# Sequence changes in a minibinder for a Streptomyces rhamnosidase

The target was an alpha-L-rhamnosidase C-terminal domain-containing protein from Streptomyces.

Target sequence: MHRTVAGLAAAGPGWRRLRIAPVPGGDLTWAKAAHETPYGRAEAGWRIEGGTLVVEALIPPNTRAEVQLPDGSDPLEIGSGRHTFRCPYTAPAWPPTAIRHP

Starting minibinder: SNYRIEINFRGKEYRFVFSEGAMKRVERYARKLRRLLERLGYKDYAESLSYIIAMALVAGASPSTVVAELKKMGLEITEKELAKALQ

This is the structural model for those sequences.
């Protein structure tokens, strides 16, 4: 199973089912990925527009995808075609506030 | 076939093209680096940053260059810690 920071991954054998699970953060303002699946080109990407995360996906014909947005909402199931999702997004403080342990 | 990945990280665009084998290495490195980052207390960004570091290393960036860039970002990770994590 392959993943990217854009969140594009196979969710079953042969990419018949996909997962779209964006991983925003790390001082990224956008990410996108593409992969040629046996069913055609799959794409996933996201960008930050103010306080909104905008997620876009291209799901190949004859496949289905599960979308997990980082807002804690329940997963969504979607069919082929182009899809757009929006949710509120607040980045954690940067640089990370961490105390190294001895 | 190939994976095409594009990111905007700290105001710069990066493009990667990975074969299936290279992408497997990226995922392996990312899992190990995620654990390192969490152990060092960088939990909030561990998932995304682990992938960024993994992609840079598999694409050919030297460990010293990666450590230097992380230090500019306020992240204290040594080359020794990085190398041990990827064993």

All structures and binding outcomes below were computed, not measured.

## 1. Binder positions 44 and 48

This mutant combined p.Asp44Ala and p.Ser48Ala in the binder's second helix. Asp44 had rested against target Pro92, while Ser48 had touched target Gly25 and hydrogen-bonded to the Gly26 backbone.

The pair was expected to enhance affinity and became the baseline. Ala44 only grazed Pro92, and Ala48 kept the Gly25 contact without the hydrogen bond. Small nonpolar groups may suit these target loops because they cost little to strip of water, although neither mutation was tested alone.

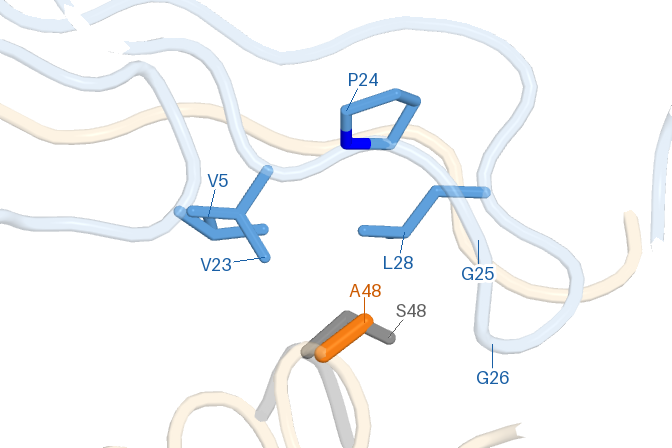
Close-up of p.Ser48Ala near target Gly25, Gly26 and Leu28, with the old side chain gray, the new one orange and target residues blue. Here and below, any dashes link polar atoms that lie close in one sampled model; a bond that most other predictions lack is treated as absent in the text.

## 2. Binder positions 5 and 10

In the first strand, p.Ile5Phe replaced a residue touching target Thr4. In the following loop, p.Arg10Tyr replaced the salt-bridge partner of target Asp27.

The mutant ranked far worse and was discarded. Phe5 additionally reached target Ala33, while Tyr10 gave up the salt bridge, kept its backbone bond to Asp27 and touched target Trp94. Either ring may have been too bulky for its site despite the added contacts.

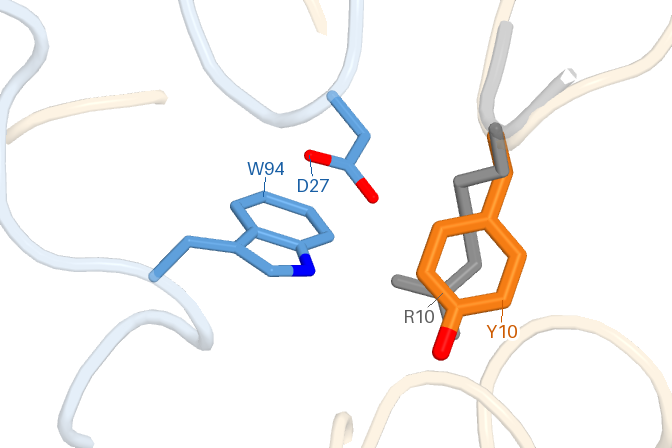
The p.Arg10Tyr site with target Asp27 and Trp94.

## 3. Binder positions 4 and 76

Next came p.Arg4Lys in the first strand and p.Glu76Gln in a loop. The old residues had hydrogen-bonded through their backbones to target Ala34 and Arg100, respectively.

The ranking was about the same, so the baseline stayed. Both bonds survived, and Gln76 also leaned on Arg100. Backbone bonds need no particular side chain, which probably explained the tolerance.

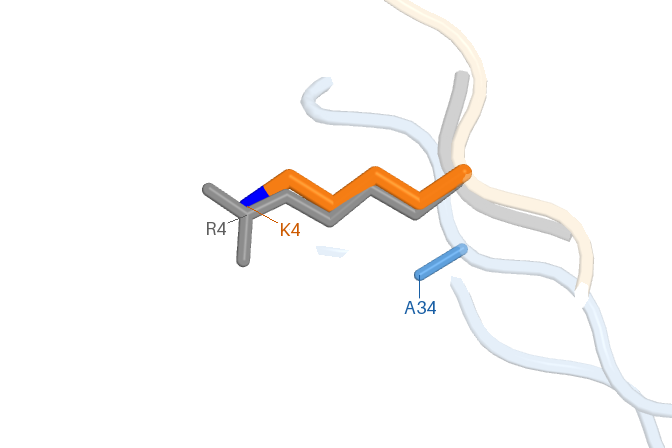
Target Ala34 beside the p.Arg4Lys site.

## 4. Binder positions 10, 23 and 48

This mutant carried p.Arg10Lys, p.Met23Lys and p.Ala48Ser. Arg10 had paired with target Asp27, Met23 in the first helix had touched target Thr4, and Ala48 had sat against target Gly25.

These mutations were expected to reduce affinity and were dropped. Lys10 preserved the salt bridge, but Lys23 left Thr4, and Ser48 only brushed the target loop. Trading nonpolar packing for polar groups without partners was a plausible cause.

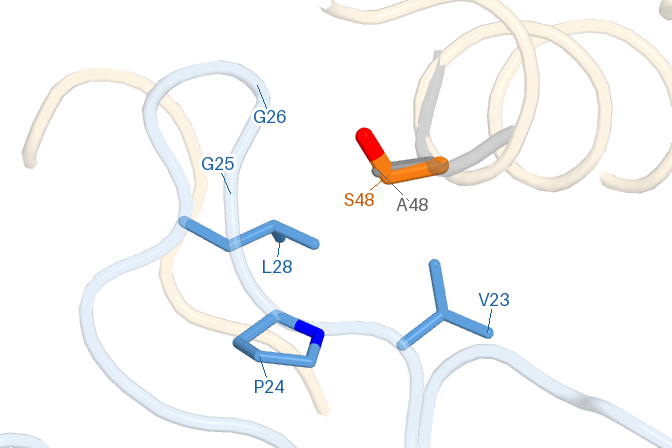
Close-up of p.Ala48Ser with target Val23 to Gly26 and Leu28.

## 5. Binder positions 45 and 82

The mutations were p.Tyr45Asn in the second helix and p.Leu82Ile in the fourth. Tyr45 had lain against target Gly26, Pro92 and Trp94 and hydrogen-bonded to the Pro92 backbone. Leu82 had no lasting target contact.

This mutant ranked better and became the baseline. Asn45 kept that packing and hydrogen-bonded to the backbones of target Gly26 and Ala93, while Ile82 stayed off the interface. A short amide linking two target loops was the likelier source of the gain.

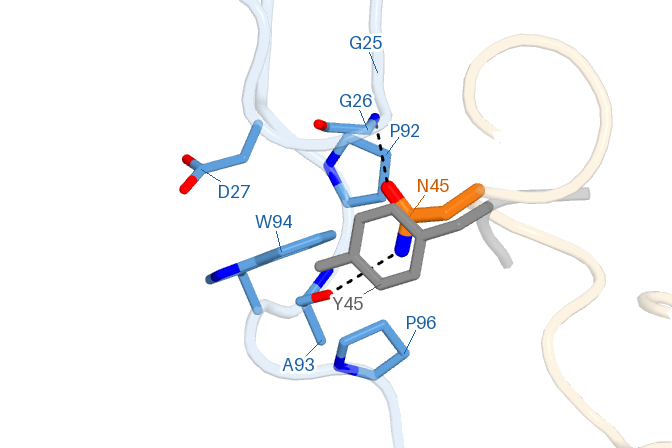
The p.Tyr45Asn site among target Gly26, Pro92, Ala93 and Trp94.

## 6. Binder positions 40, 45 and 73

Here p.Leu40Ala, p.Asn45Glu and p.Met73Tyr were combined. Leu40 in the first helix had skimmed target Ala98 to Arg100, Asn45 had linked the target loops, and Met73 in the third helix had touched target Trp94.

The baseline was kept because the mutant ranked worse. Ala40 touched Arg100 and Tyr73 stayed on Trp94, while Glu45 met Trp94 and target Pro96 but lost the hydrogen bonds. A carboxylate cannot donate to backbone carbonyls, which may have contributed.

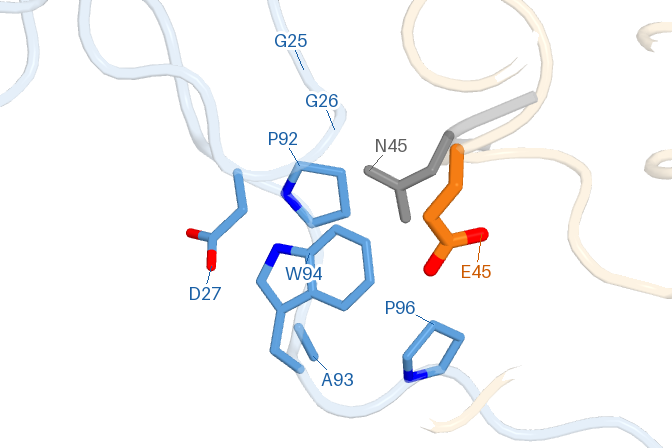
Target Gly26, Ala93, Trp94 and Pro96 around p.Asn45Glu.

## 7. Binder positions 49 and 76

With p.Leu49Met and p.Glu76Lys, a second-helix residue touching target Gly26 and Trp94 changed alongside the loop residue bonded to target Arg100.

Little change in affinity was expected, and neither mutation was kept. Met49 made the same contacts, as suited a similarly hydrophobic residue. Lys76 disengaged from the target, suggesting that the Arg100 bond mattered little.

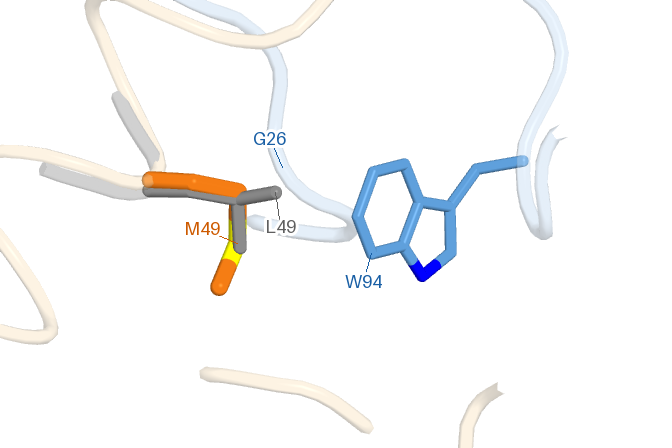
Close-up of p.Leu49Met with target Gly26 and Trp94.

## 8. Binder positions 3, 8 and 76

This mutant joined p.Tyr3Met and p.Asn8Val in the first strand with p.Glu76Arg. Tyr3 had touched target Trp15 and His35, and Glu76 had bonded to target Arg100. Asn8 had paired through its backbone with target Thr29 and Trp30 and made a further hydrogen bond to Thr29.

It ranked worse and was set aside. Met3 added target Thr4 and Leu8, Val8 lost the extra Thr29 bond, and Arg76 held no stable contact. Salt bridges from binder Arg10 and Glu81 also disappeared. The polar losses may together have outweighed the new packing.

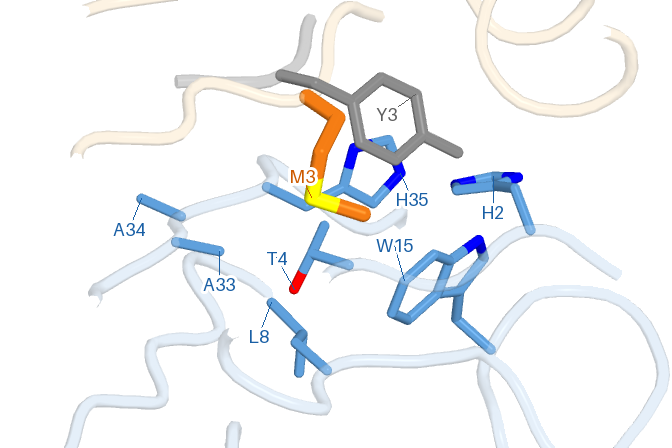
The p.Tyr3Met site with target Thr4, Leu8, Trp15 and His35.

## 9. Binder positions 4, 51 and 65

The mutations were p.Arg4Ile, p.Tyr51Leu and p.Thr65Glu. Arg4 had paired with the target Ala34 backbone. Tyr51 in the second helix had covered target Arg3, Thr4 and Val5, hydrogen-bonding to the Arg3 backbone. Thr65 in the third helix had no persistent target contact.

Together they were expected to enhance affinity, and all entered the baseline. Ile4 kept the backbone pairing, Leu51 settled against target Val5 and Val23, and Glu65 remained off the interface. Binder Tyr3 and Met23 gained contact with target His2. Leucine's match to the valines and isoleucine's preference for strands were both plausible reasons.

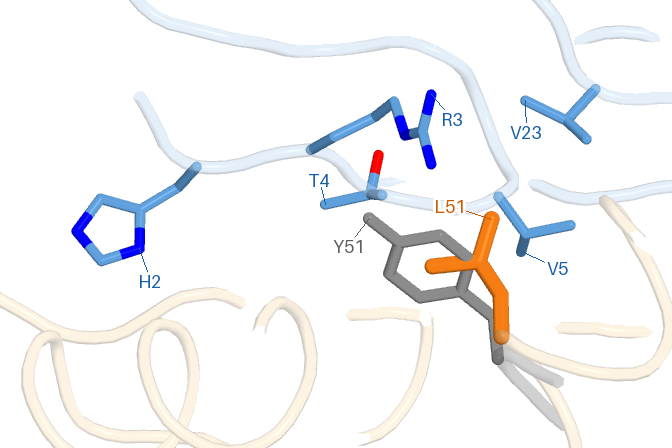
Close-up of p.Tyr51Leu with target His2 to Val5 and Val23.

## 10. Binder positions 27 and 48

In p.Glu27Tyr, a first-helix residue touching target His2 was replaced, and p.Ala48Ile changed the residue against target Gly25.

This pair ranked worse, leaving the baseline in place. Tyr27 added target Thr4, and Ile48 spread onto target Val5, Val23, Gly26 and Leu28. However, binder Tyr3 and Met23 lost His2, and binder Ile5 lost Thr4. The larger side chains may have displaced their neighbors.

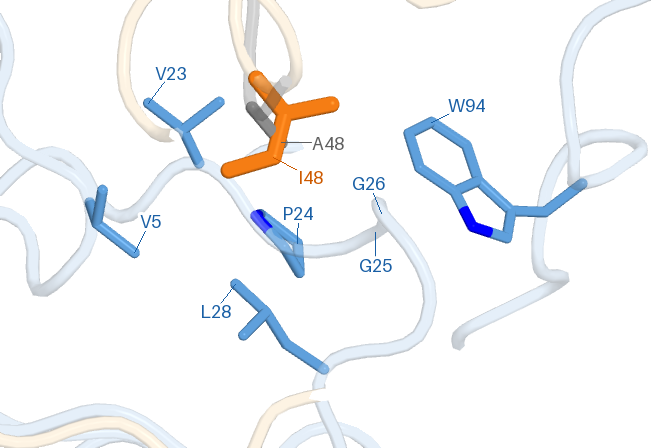
Target Val5, Val23, Gly25, Gly26 and Leu28 around p.Ala48Ile.

## 11. Binder positions 5, 6 and 7

Consecutive strand residues changed through p.Ile5Arg, p.Glu6Gln and p.Ile7Leu. On the target, Ile5 had touched Thr4, Glu6 had touched Trp30 and Lys32, and Ile7 had touched Leu28 and Ala31.

A large reduction in affinity was expected, and the mutant was discarded. Arg5 reached target Ala33, Gln6 kept its backbone bond to Lys32 but lost the packing there, and Leu7 retained its contacts. Binder Tyr3, Met23 and Lys24 all left target His2. As in mutant 2, a larger residue at position 5 was a suspect, though not an isolated one.

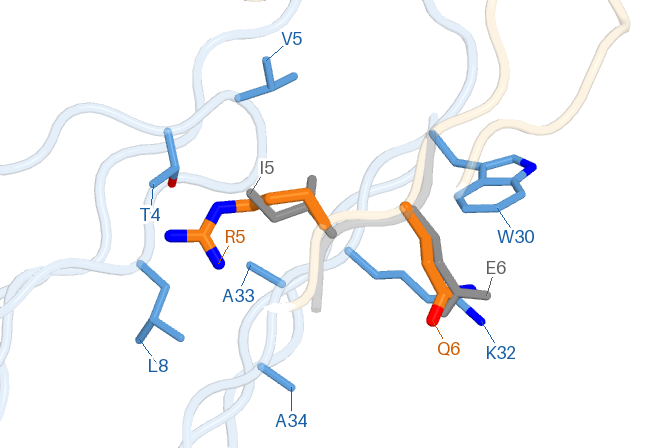
Close-up of p.Ile5Arg and p.Glu6Gln with target Thr4, Trp30, Lys32 and Ala33.

## 12. Binder positions 13 and 24

This mutant paired p.Glu13Asp in the second strand with p.Lys24Gln in the first helix. Glu13 had touched target Trp30, and Lys24 had touched target His2 and bonded to it through the binder backbone.

Its rank was essentially unchanged, and the baseline stood. Both new residues kept the packing. Gln24 lost the hydrogen bond, but binder Glu20 gained one to His2, perhaps compensating.

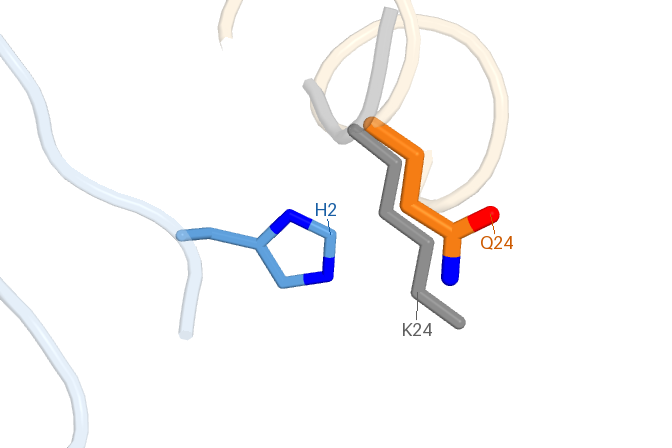
The p.Lys24Gln site beside target His2.

## 13. Binder positions 10 and 42

Here p.Arg10Asn changed the partner of target Asp27, and p.Tyr42Ile changed a second-helix residue lying along target Pro96, Thr97 and Ala98.

The two were expected to leave affinity about the same and were not retained. Asn10 kept only the backbone bond, and Ile42 lost Thr97, while binder Phe9, Glu27 and Leu40 gained contacts. The Asp27 salt bridge thus appeared dispensable, and its loss alone was unlikely to explain mutant 2.

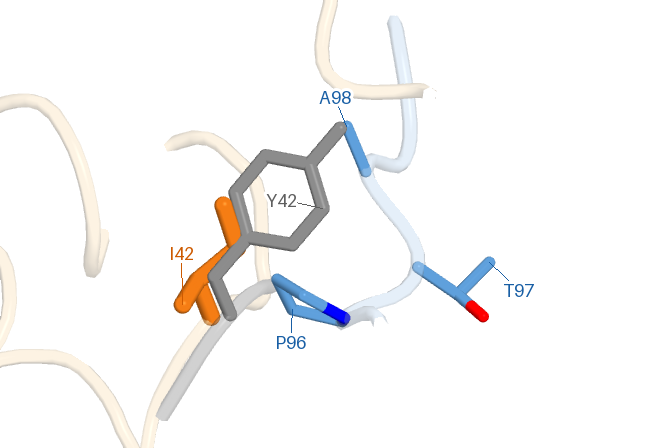
Target Pro96, Thr97 and Ala98 alongside p.Tyr42Ile.

## 14. Binder positions 7 and 45

The mutations were p.Ile7Phe and p.Asn45Tyr. Ile7 had rested on target Leu28 and Ala31, while Asn45 had bonded to the target Gly26 backbone and touched target Pro92 and Trp94.

Ranking worse, the mutant was dropped. Phe7 added target Val5, and Tyr45 exchanged the Gly26 bond for one to the Pro92 backbone. This agreed with mutants 5 and 6 in favoring asparagine, although crowding by Phe7 could also have contributed.

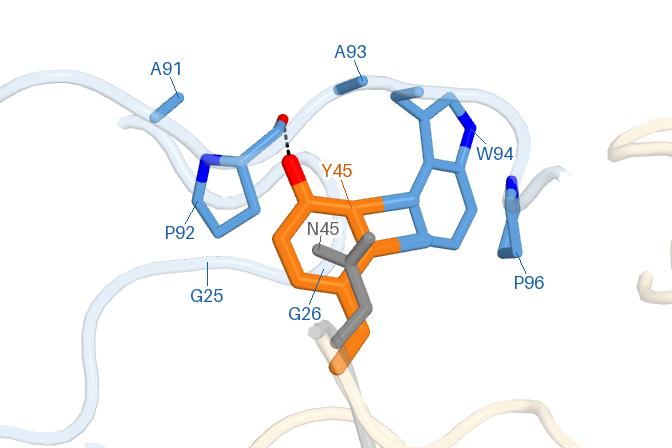
Close-up of p.Asn45Tyr with target Gly26, Pro92 and Trp94.

## 15. Binder positions 40 and 81

Both p.Leu40Met and p.Glu81Lys concerned target Arg100. Leu40 had leaned against it, and Glu81 in the fourth helix had formed a salt bridge with it.

The mutant ranked about level with the baseline and was not adopted. Neither new residue held a target contact, and binder Glu76 also lost its bond to Arg100. This residue near the target's chain end apparently contributed little.

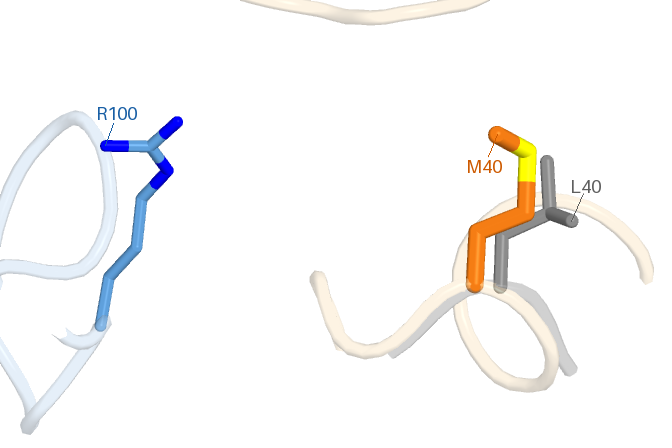
The p.Leu40Met site with target Arg100.

## 16. Binder positions 8 and 48

This mutant combined p.Asn8Tyr, at the strand residue bonded to target Thr29 and Trp30, with p.Ala48Lys, at the residue touching target Gly25.

It ranked far worse, and the baseline remained. Tyr8 kept the backbone pairing but replaced the extra Thr29 bond with packing. Lys48 bonded to the Gly25 backbone and reached target Leu28 and Trp94, while binder Asn45 lost target Gly26 and Pro92. A long, charged side chain may have disrupted the close fit against these loops.

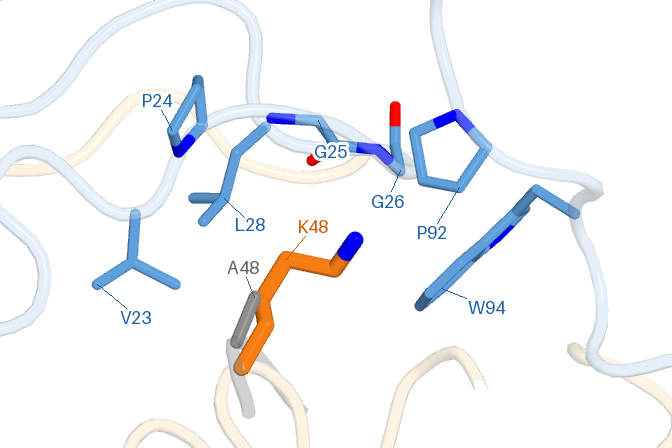
Target Gly25, Gly26, Leu28, Pro92 and Trp94 around p.Ala48Lys.

## 17. Binder positions 3, 20 and 24

The mutations were p.Tyr3Arg, p.Glu20Lys and p.Lys24Arg. Tyr3 had touched target His2, Trp15 and His35. In the first helix, Glu20 had grazed both histidines, and Lys24 had bonded to His2.

No appreciable change in affinity was expected, so none was kept. Arg3 retained Trp15 and His35 and bonded to the target Leu8 backbone, while Lys20 and Arg24 held no stable contacts. The contacts with His2 therefore seemed expendable, or their loss was offset.

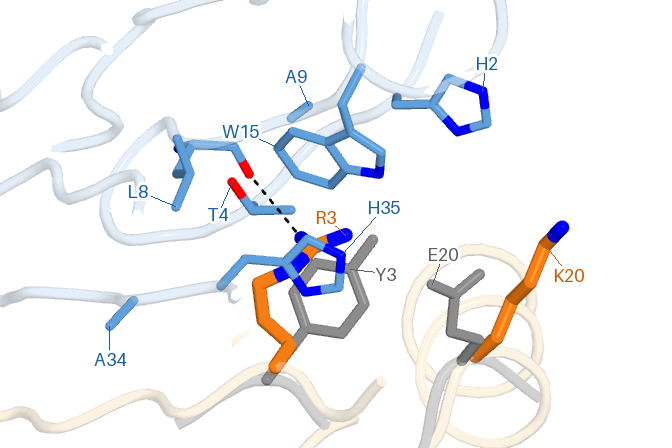
Close-up of p.Tyr3Arg and p.Glu20Lys with target His2, Leu8, Trp15 and His35.

## The resulting design and what the predictions favored

Mutant 9 was the best overall and ranked far better than the start, with a confidently predicted interface. It carried p.Arg4Ile, p.Asp44Ala, p.Tyr45Asn, p.Ser48Ala, p.Tyr51Leu, p.Thr65Glu and p.Leu82Ile.

Final sequence: SNYIIEINFRGKEYRFVFSEGAMKRVERYARKLRRLLERLGYKANAEALSLIIAMALVAGASPSEVVAELKKMGLEITEKEIAKALQ

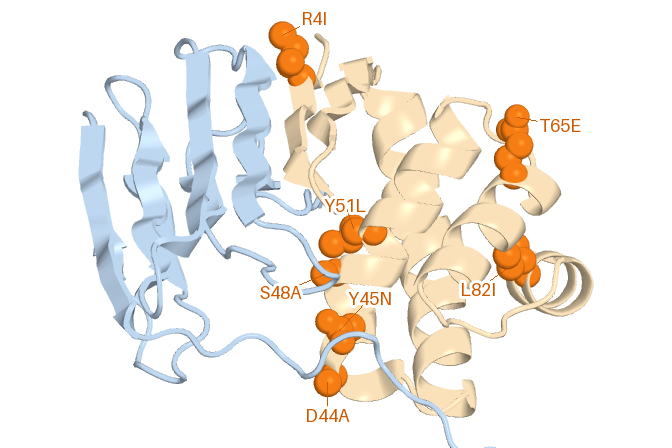
The whole final complex, with the target pale blue, the binder pale orange and side chains differing from the start as orange spheres.

Because mutations always came in groups, preferences at single positions remained inferences. The predictions favored a binder strand pairing through positions 4, 6, 8 and 10 with the target backbone between Asp27 and Ala34. They favored isoleucine at binder positions 4, 5 and 7, with Glu6 against target Trp30 and Lys32 and Asn8 bonding to target Thr29.

In the binder's second helix, they favored compact side chains: alanine at 44 and 48, asparagine at 45 to reach the target Gly26 backbone, and hydrophobic residues at 49 and 51, with Leu51 against target Val5 and Val23. Contacts with target Arg100 and the salt bridge to target Asp27 appeared optional.

The predictions argued against bulky residues at binder position 5, anything larger than alanine at 48, glutamate or tyrosine at 45, and giving up the hydrogen bond from Asn8 to target Thr29. Larger side chains that touched more of the target often came with a worse rank.